Scientist: The starting design is an antibody Fv: VH: QVQLVQSGAEVKKPGASVKVSCKASGYTFLNYTMHWVRQAPGQGLEWMGRIDLLDDNIKYAPRLQDRVTMTRDTSTSTVYMELSSLRSEDTAVYYCARSPSAPGAGPDVWGQGTTVTVSS VL: DVVMTQSPLSLPVTLGQPASISCKSSQSLLNKYGTNYLNWFQQRPGQSPRRLIYKASILDSGVPDRFSGSGSGTDFTLKISRVEAEDVGVYYCMQTRHYPYTFGQGTRLEIK

Its target is an Smr domain-containing protein from Bacillota: MERSWQGIIVLDLHGKNAYQARIAVDAALRRADRGVYRLRVIHGHNRGTVLRDLLSTYAAHEKVLRVAQYNAGTTDLILREM

Computed backbone of the complex, before any changes:
């Protein structure tokens, strides 16, 4: 098991609508302790850009330093710099 | 493409009520919180309250809580602000403004404003 | 209520020169995660407010990089590195940590 995997929470949002996705992301952010430096969110493109656009709003979130697009189907919420 | 369009100007007498609408477009309505902010002529900005559209949680400014009501219509992506028992000092431009529901930031997109004039 | 105090209230500036606006809060805006709940807005004559900066220092999309925000806790600063004609207007700070949310009194920036 990789050291970087322990500092990253991976969250899969496939099949969720925006409402369900917000609940899941907020819960994951609440669970992230100081050892977690990013939340990697797999959202795909099965509902167009709706989930990607939701995740971009997390730049405003109190625990989030910045939002980074990893690829078209995955967005990272950076919680702290390594 | 993100847009907040408000209802037109209103002229009211003291003691009446006013209801201002704010129609949102170009984004996922439930992902955001809607604020109401007013500005008296030549004055600064006063926060009136906000409604979180996901959980329907509402906060009013204490100075106004007895006279202000905020509601929403999800089917039309519209938020309403009603202010009752109007006084001349309620003459102002009333703005709706959205913020992400995620905590940490204030309003990012503002409506065009609605002028409400209260004259005796 | 958290009182937000801006200075100066009137700021005449020569084109091309820097400008600096102070905003002080009566209570800390810093949370336990290191986030400051301080926002800056610009209101051009006859227009709605426009957000420039959130979380004290993060520049909004489409805002020129001559704008910057700094500070933490109770003391915050908005800077314009080189003032341009389109920067004329009133600048407001706003705190979003404590209900009710409150604004500073505004700083009127004018070209002299």
């Amino acid at each position: 098991m990789e050291r970087s995997w322990q500092g990253i929470i991976v969250l899969d949002l496939h099949g969720k609508n925006a409402y369900q996705a917000r609940i899941a992301v907020d819960a994951a952010l609440r669970r992230a302790d100081r050892g977690v430096y990013r939340l990697r969110v797999i959202h795909g493109h099965n509902r167009g850009t709706v989930l990607r656009d939701l995740l971009s709003t997390y730049a405003a979130h109190e625990k989030v330093l910045r939002v980074a697009q990893y690829n078209a189907g995955t967005t990272d919420l950076i919680l702290r710099e390594m | 493409q993100v847009q907040l369009v408000q209802s037109g100007a209103e002229v009211k007498k003291p003691g009446a009520s006013v209801k201002v609408s704010c129609k949102a477009s170009g984004y996922t309505f439930l992902n955001y919180t809607m604020h109401w902010v007013r500005q008296a002529p030549g004055q600064g900005l006063e926060w009136m309250g906000r409604i979180d559209l996901l959980d329907d949680n509402i906060k009013y400014a204490p100075r106004l809580q007895d006279r202000v009501t905020m509601t929403r219509d999800t089917s039309t992506s519209t938020v309403y602000m009603e202010l009752s028992s109007l006084r001349s000092e309620d003459t102002a431009v009333y703005y709706c403004a959205r913020s992400p529901s995620a905590p940490g930031a204030g309003p990012d997109v503002w409506g065009q404003g609605t002028t409400v004039t209260v004259s005796s | 209520d958290v009182v937000m105090t801006q200075s100066p209230l009137s700021l005449p500036v020569t084109l091309g020169q820097p400008a600096s606006i102070s905003c002080k809060s009566s209570q800390s805006l810093l949370n336990k995660y290191g986030t400051n709940y301080l926002n800056w807005f610009q209101q051009r004559p006859g227009q709605s407010p426009r957000r420039l900066i959130y979380k004290a220092s993060i520049l909004d999309s489409g805002v020129p990089d001559r704008f910057s925000g700094s500070g933490s806790g109770t003391d915050f600063t908005l800077k314009i590195s080189r003032v341009e004609a389109e920067d004329v207007g009133v600048y407001y700070c706003m705190q979003t940590r404590h209900y009710p949310y409150t604004f500073g009194q505004g700083t009127r920036l004018e070209i002299k």

How does the Fv sit on it?

Colleague: It has no reliable placement at the outset. Every structure and change in binding here is a prediction, not a measurement. Residues are numbered sequentially along each chain, and each step is compared with the baseline, the best design so far.

Scientist: Does the VH A105G variant, in CDR-H3, hold onto the target as well as before?

Colleague: No, it is predicted to hold on less well, so alanine stays. Neither version settles into a clear pose, so contacts can't explain why.

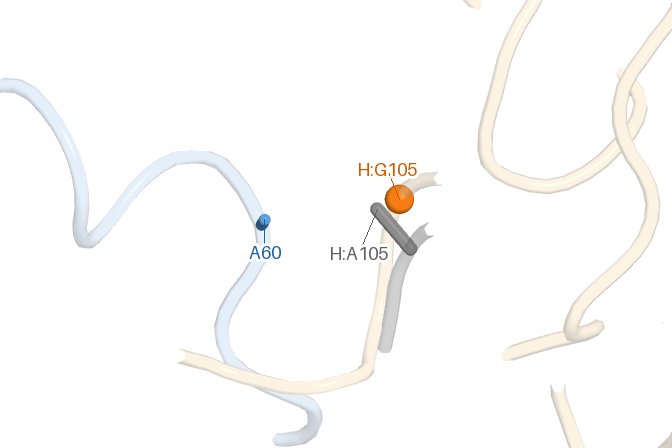
VH A105G near target A60, with the old side chain gray, the new one orange and the target blue. In every panel, a dashed line is a polar contact in that particular model; only those that persist from model to model count as bonds in the text.

Scientist: Would VH A102P, in the same loop, be worth keeping?

Colleague: Yes, predicted binding improves, and this becomes the baseline. The Fv now has a definite pose, with the proline against target T57, Y58 and H61, where a helix runs into a loop. Its ring probably supplies a nonpolar surface while stiffening CDR-H3.

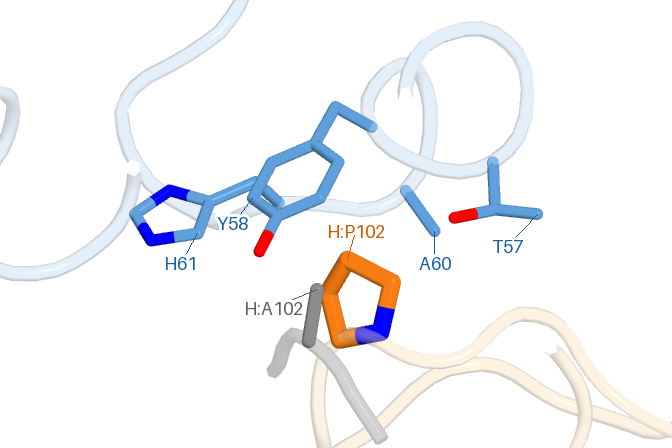
VH A102P with target T57, Y58, A60 and H61.

Scientist: How does VH A105G look with that proline present?

Colleague: Poor; modelled binding deteriorates, and the baseline stands. The alanine only grazes target A60, yet with glycine the pose becomes uncertain. Glycine may leave the loop too flexible, which would fit both attempts.

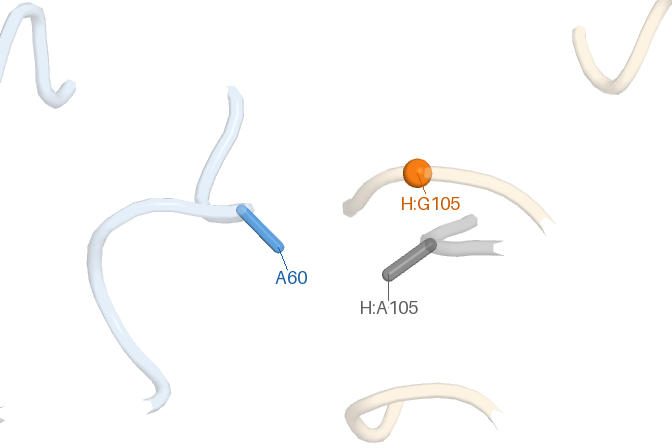
VH A105G beside target A60.

Scientist: If I introduce VH L54V with VL Y33N and Y54S, does binding go down?

Colleague: Yes, it is predicted to drop sharply, so none is kept. VH L54 in CDR-H2 lies against target A18, Y19 and R22, VL Y33 in CDR-L1 covers target E62 and K63, and framework VL Y54 brushes target A59. The variant has no dependable pose. Smaller side chains plausibly give up packing, but no single mutation can be blamed.

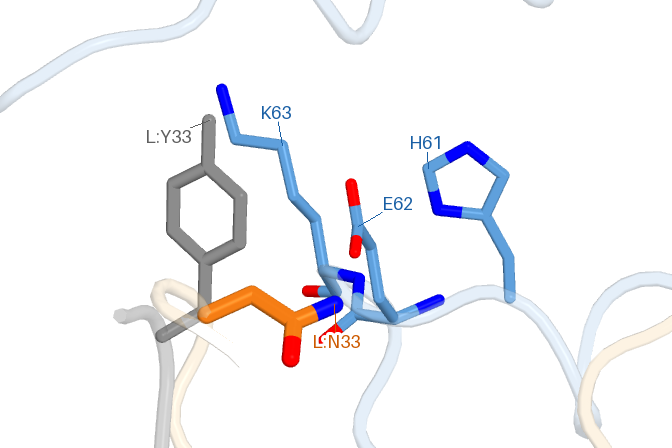
VL Y33N with target H61, E62 and K63, the variant laid onto the earlier design's pose.

Scientist: With VH N57D and S99A plus VL N31S, does it still hold on as well?

Colleague: Yes, and even better in the prediction, so all three join the baseline. VH 57 in CDR-H2 and VH 99 in CDR-H3 make no lasting target contact before or after. VL 31 in CDR-L1 hydrogen-bonds to target E62 as either asparagine or serine. The contacts leave this gain unexplained.

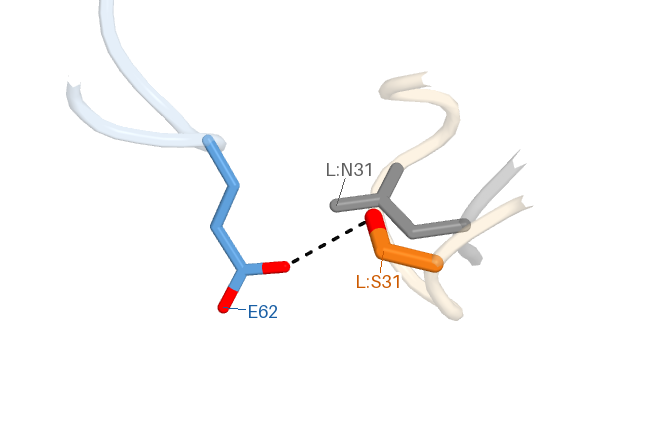
VL N31S beside target E62.

Scientist: Would VH N31Y, Y32H and P102Y be worth adopting together?

Colleague: Not especially; computed binding barely changes, and the baseline stays. In CDR-H1, VH Y31 keeps the asparagine's hydrogen bond to the target V50 backbone and its contact with target L54, while spreading over target A18, V50 and D53. VH 32 still rests on target T57. VH Y102 leaves T57 but hydrogen-bonds to target D26 and Y58, and VH G104 gains a backbone bond to target A60. Extra contacts need not mean a better design.

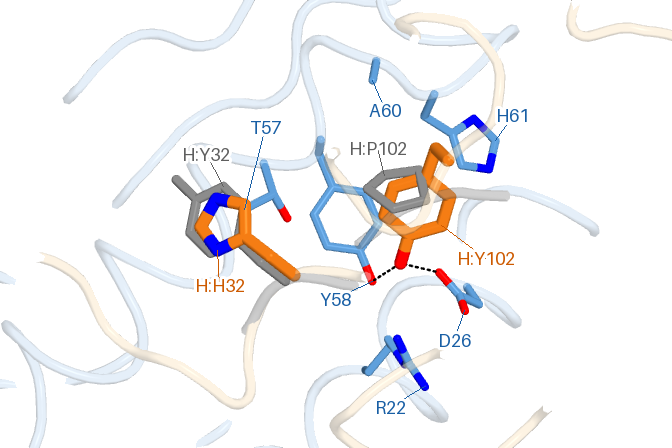
VH P102Y and Y32H with target R22, D26, T57, Y58, A60 and H61.

Scientist: How does VH Y32S with VL S31K and K55F look?

Colleague: Very poor; predicted binding deteriorates greatly, so they are discarded. In the baseline, VH Y32 meets target T57, VL S31 bonds to target E62, and VL K55 in CDR-L2 hydrogen-bonds to the backbone of target A59, H61 and V64. The variant can't be placed reliably. Lysine suits backbone carbonyls, whereas phenylalanine has no side-chain donor, though the other mutations may contribute too.

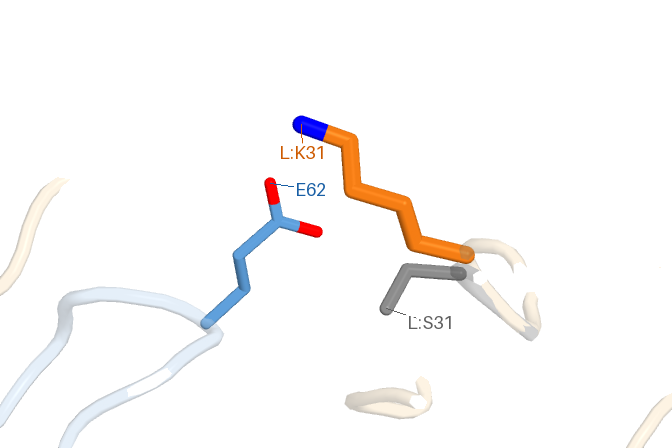
VL S31K near target E62, the variant laid onto the earlier design's pose.

Scientist: If I introduce VH I58K, does binding go down?

Colleague: No, it is expected to hold steady, and the baseline is unchanged. Neither residue at this CDR-H2 position consistently touches the target, which probably explains the indifference.

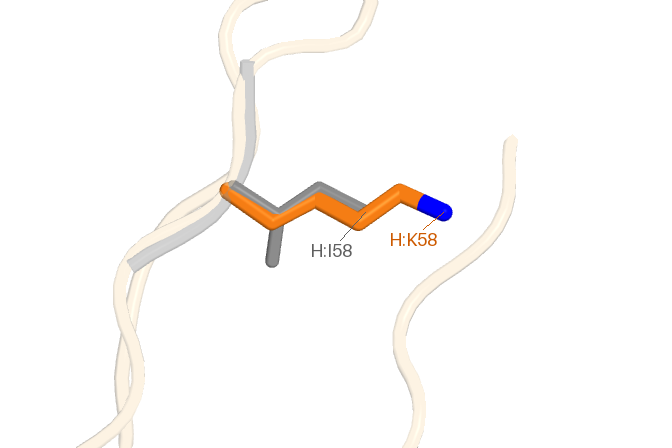
VH I58K, with no target residue close enough to draw.

Scientist: Does the VL Y37W variant, in CDR-L1, hold on as well as before?

Colleague: Yes, about as well in the model, so tyrosine remains. Its hydrogen bond to target E62 gives way to tryptophan packing against that residue, and VH P102 loses contact with target A60. The broader ring may offset those losses.

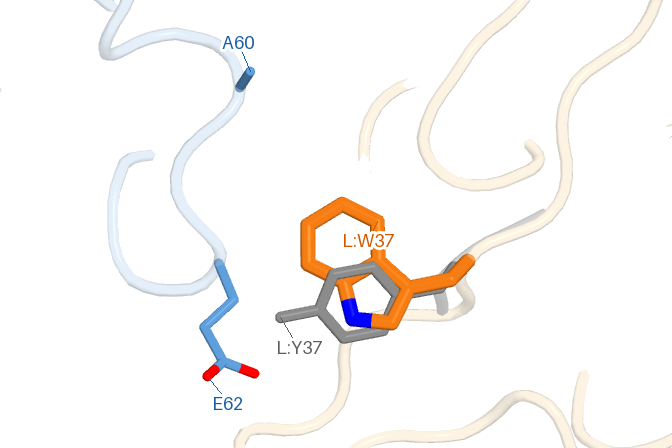
VL Y37W with target A60 and E62.

Scientist: Would VH D52G, S101T and A105L be worth keeping?

Colleague: No, predicted binding declines steeply. VH D52 in CDR-H2 forms a salt bridge with target R22, VH S101 in CDR-H3 hydrogen-bonds to the same arginine, and VH A105 skims target A60. No clear pose survives the mutations. Disturbing both of those arginine partners is a plausible cause, but leucine's bulk could also matter.

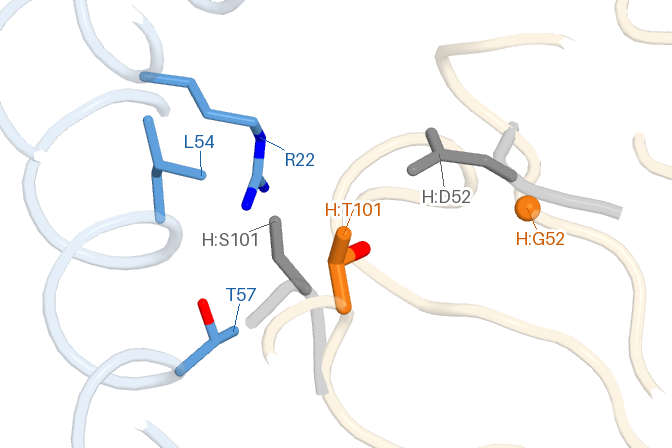
VH S101T and D52G with target R22, L54 and T57.

Scientist: How does VH D52E look on its own?

Colleague: Very poor; modelled binding is far weaker, so aspartate stays. Glutamate still pairs with target R22, but VH D55 loses its own salt bridge to that arginine, and VH L54 comes off target A18. The charge is unchanged, so the extra methylene seems to upset the fit of its neighbors.

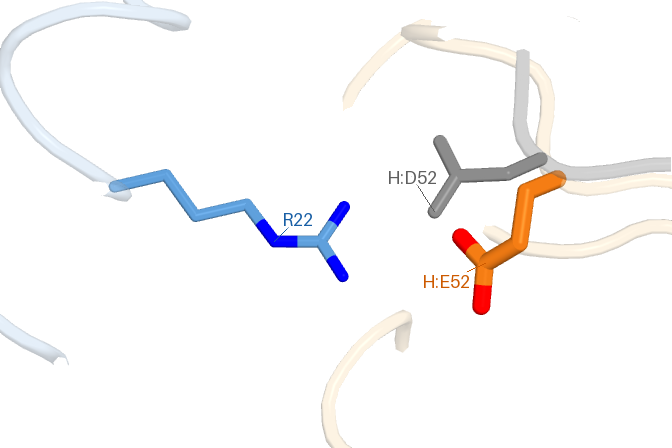
VH D52E beside target R22.

Scientist: So if I introduce VH N31R, does binding go down?

Colleague: Yes, the predicted drop is large, and asparagine is retained. It bonds to the target V50 backbone and nestles against target L54, whereas arginine leaves the pose unresolved. Tyrosine is accommodated here alongside other mutations, so size alone seems an unlikely cause. Positive charge near target R22 may be the trouble.

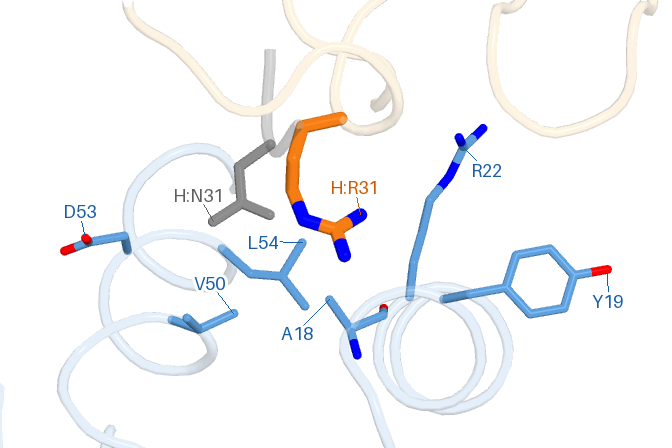
VH N31R with target A18, Y19, R22, V50, D53 and L54.

Scientist: Does VH D55N, in CDR-H2, still hold onto the target as well?

Colleague: Yes, about as well by prediction, leaving the baseline in place. Aspartate leans on target Y19 and forms a salt bridge with target R22, while asparagine only brushes both. That bridge appears dispensable, perhaps because VH D52 already pairs with the arginine.

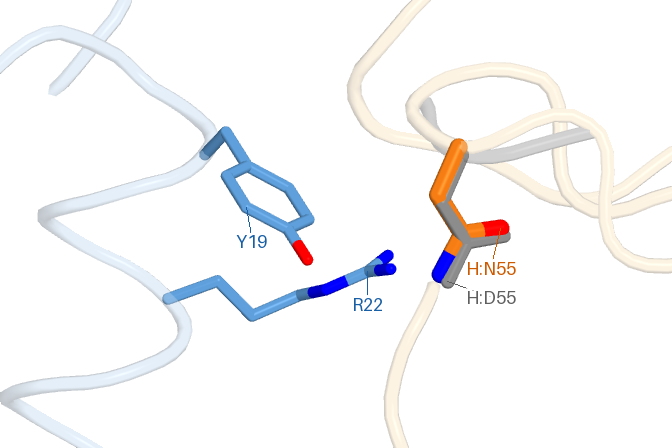
VH D55N with target Y19 and R22.

Scientist: Would VH L54Y and S101E with VL Y33H be worth adopting?

Colleague: No, computed binding declines severely. They replace the leucine against target A18, Y19 and R22, the serine bonded to R22, and the tyrosine over target E62 and K63, and no trustworthy pose emerges. Glutamate might seem to suit an arginine, but it and the new tyrosine could crowd that site. Their effects can't be separated from the histidine's.

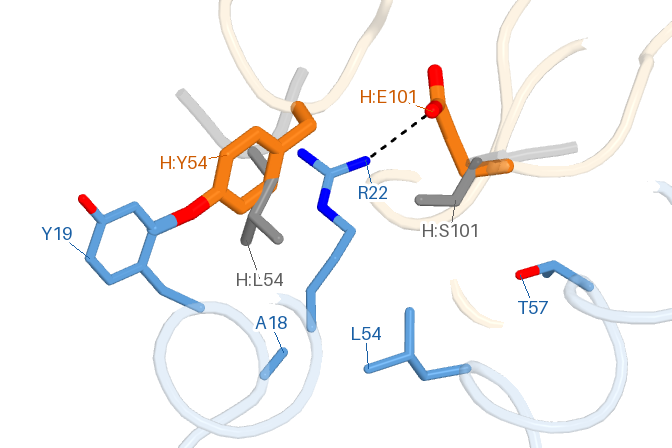
VH S101E and L54Y with target A18, Y19, R22, L54 and T57.

Scientist: How do VH D55E and P100S with VL Y37R look?

Colleague: Very poor; expected binding falls a long way, so the baseline stands. VH E55 keeps the salt bridge to target R22, and VL R37 replaces a hydrogen bond to target E62 with a salt bridge. In CDR-H3, VH S100 keeps the proline's contact with target T57 but loses target A60. Those contacts hardly explain so large a loss, though a looser loop or longer charged side chains might.

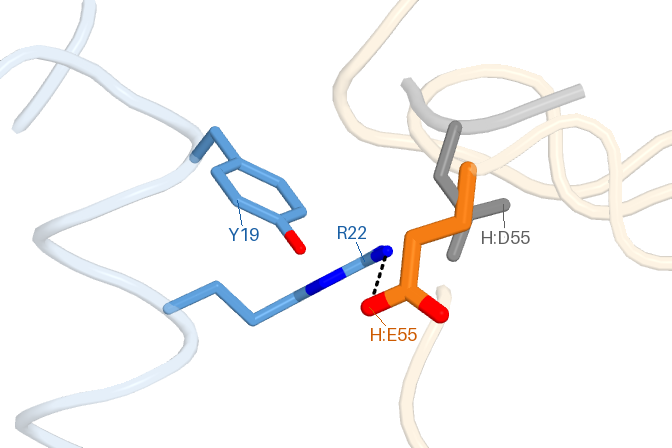
VH D55E with target Y19 and R22.

Scientist: If I introduce VH D55P, does binding go down?

Colleague: Yes, it drops in the prediction, and the mutation is set aside. Proline still meets target Y19, but target R22 loses its salt bridges to both VH 55 and VH D52, plus its packing with VH L54. Since asparagine is tolerated, distortion of CDR-H2 is a likelier cause than the missing charge.

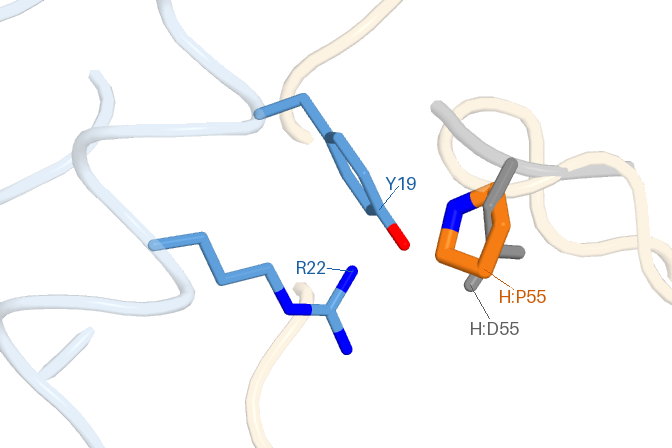
VH D55P with target Y19 and R22.

Scientist: Does the VH G104A variant, in CDR-H3, hold on as well as before?

Colleague: Yes, and it is predicted to hold far better, becoming the baseline. Glycine makes no persistent target contact, whereas alanine forms a backbone-to-backbone hydrogen bond with target A60, and VH A105 now settles against A60 too. The methyl group may restrict the loop to a shape that fits. That bond also appears in the variant containing VH P102Y without a net gain, so it is probably only part of the explanation.

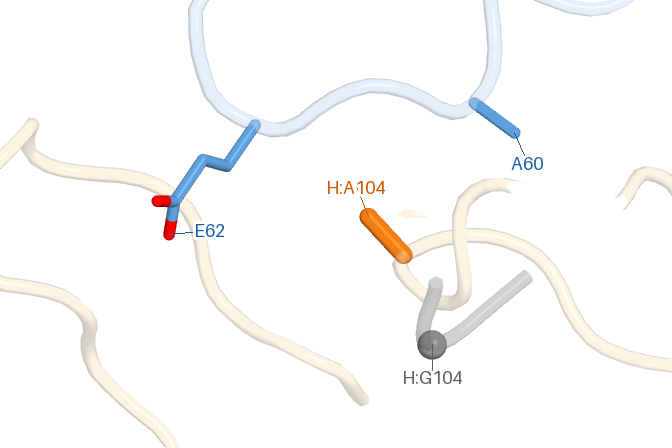
VH G104A with target A60 and E62, the old binder laid onto the new pose.

Scientist: Which design comes out best overall?

Colleague: The one carrying VH N57D, S99A, A102P and G104A with VL N31S. It has a confidently modelled interface and is predicted to bind far better than the start: VH: QVQLVQSGAEVKKPGASVKVSCKASGYTFLNYTMHWVRQAPGQGLEWMGRIDLLDDDIKYAPRLQDRVTMTRDTSTSTVYMELSSLRSEDTAVYYCARAPSPPAAGPDVWGQGTTVTVSS VL: DVVMTQSPLSLPVTLGQPASISCKSSQSLLSKYGTNYLNWFQQRPGQSPRRLIYKASILDSGVPDRFSGSGSGTDFTLKISRVEAEDVGVYYCMQTRHYPYTFGQGTRLEIK

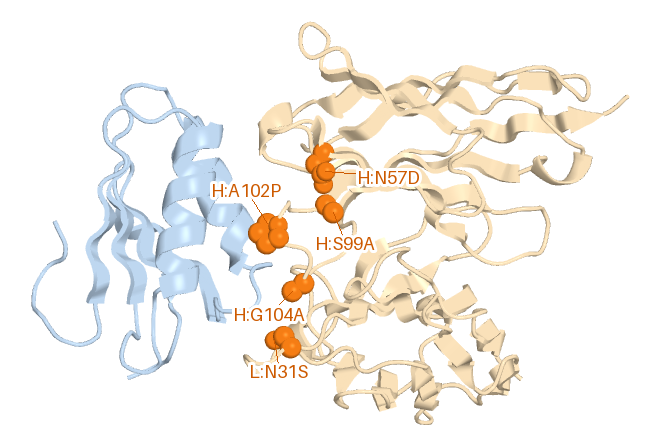
The whole final complex, with the target pale blue, the binder pale orange and side chains that differ from the start as orange spheres.

Scientist: So what does this target want from a binder?

Colleague: The predictions favor a compact, restrained CDR-H3 against target T57 to H61, with prolines at VH 100 and 102 and alanines at VH 104 and 105. Single mutations support the last three. Around target R22, they favor a short acid at VH 52, accompanied by nonpolar VH L54 and small, polar VH S101, while VH 55 accepts aspartate or asparagine. Neutral VH T28, N31 and Y32 line the target helix from V50 to T57.

Target E62 is surrounded by hydrogen bonds from VL S31, T35 and Y37, a salt bridge from VL R97 and the ring of VL Y33, while VL K55 donates to the nearby target backbone. Tryptophan also serves at VL 37, but the other VL preferences rest on grouped mutations or modelled contacts alone.

The predictions argue against glycine at VH 104 or 105, glutamate at VH 52, proline at VH 55 and arginine at VH 31. They seem to reward loop shape and side-chain fit more than added bulk or charge.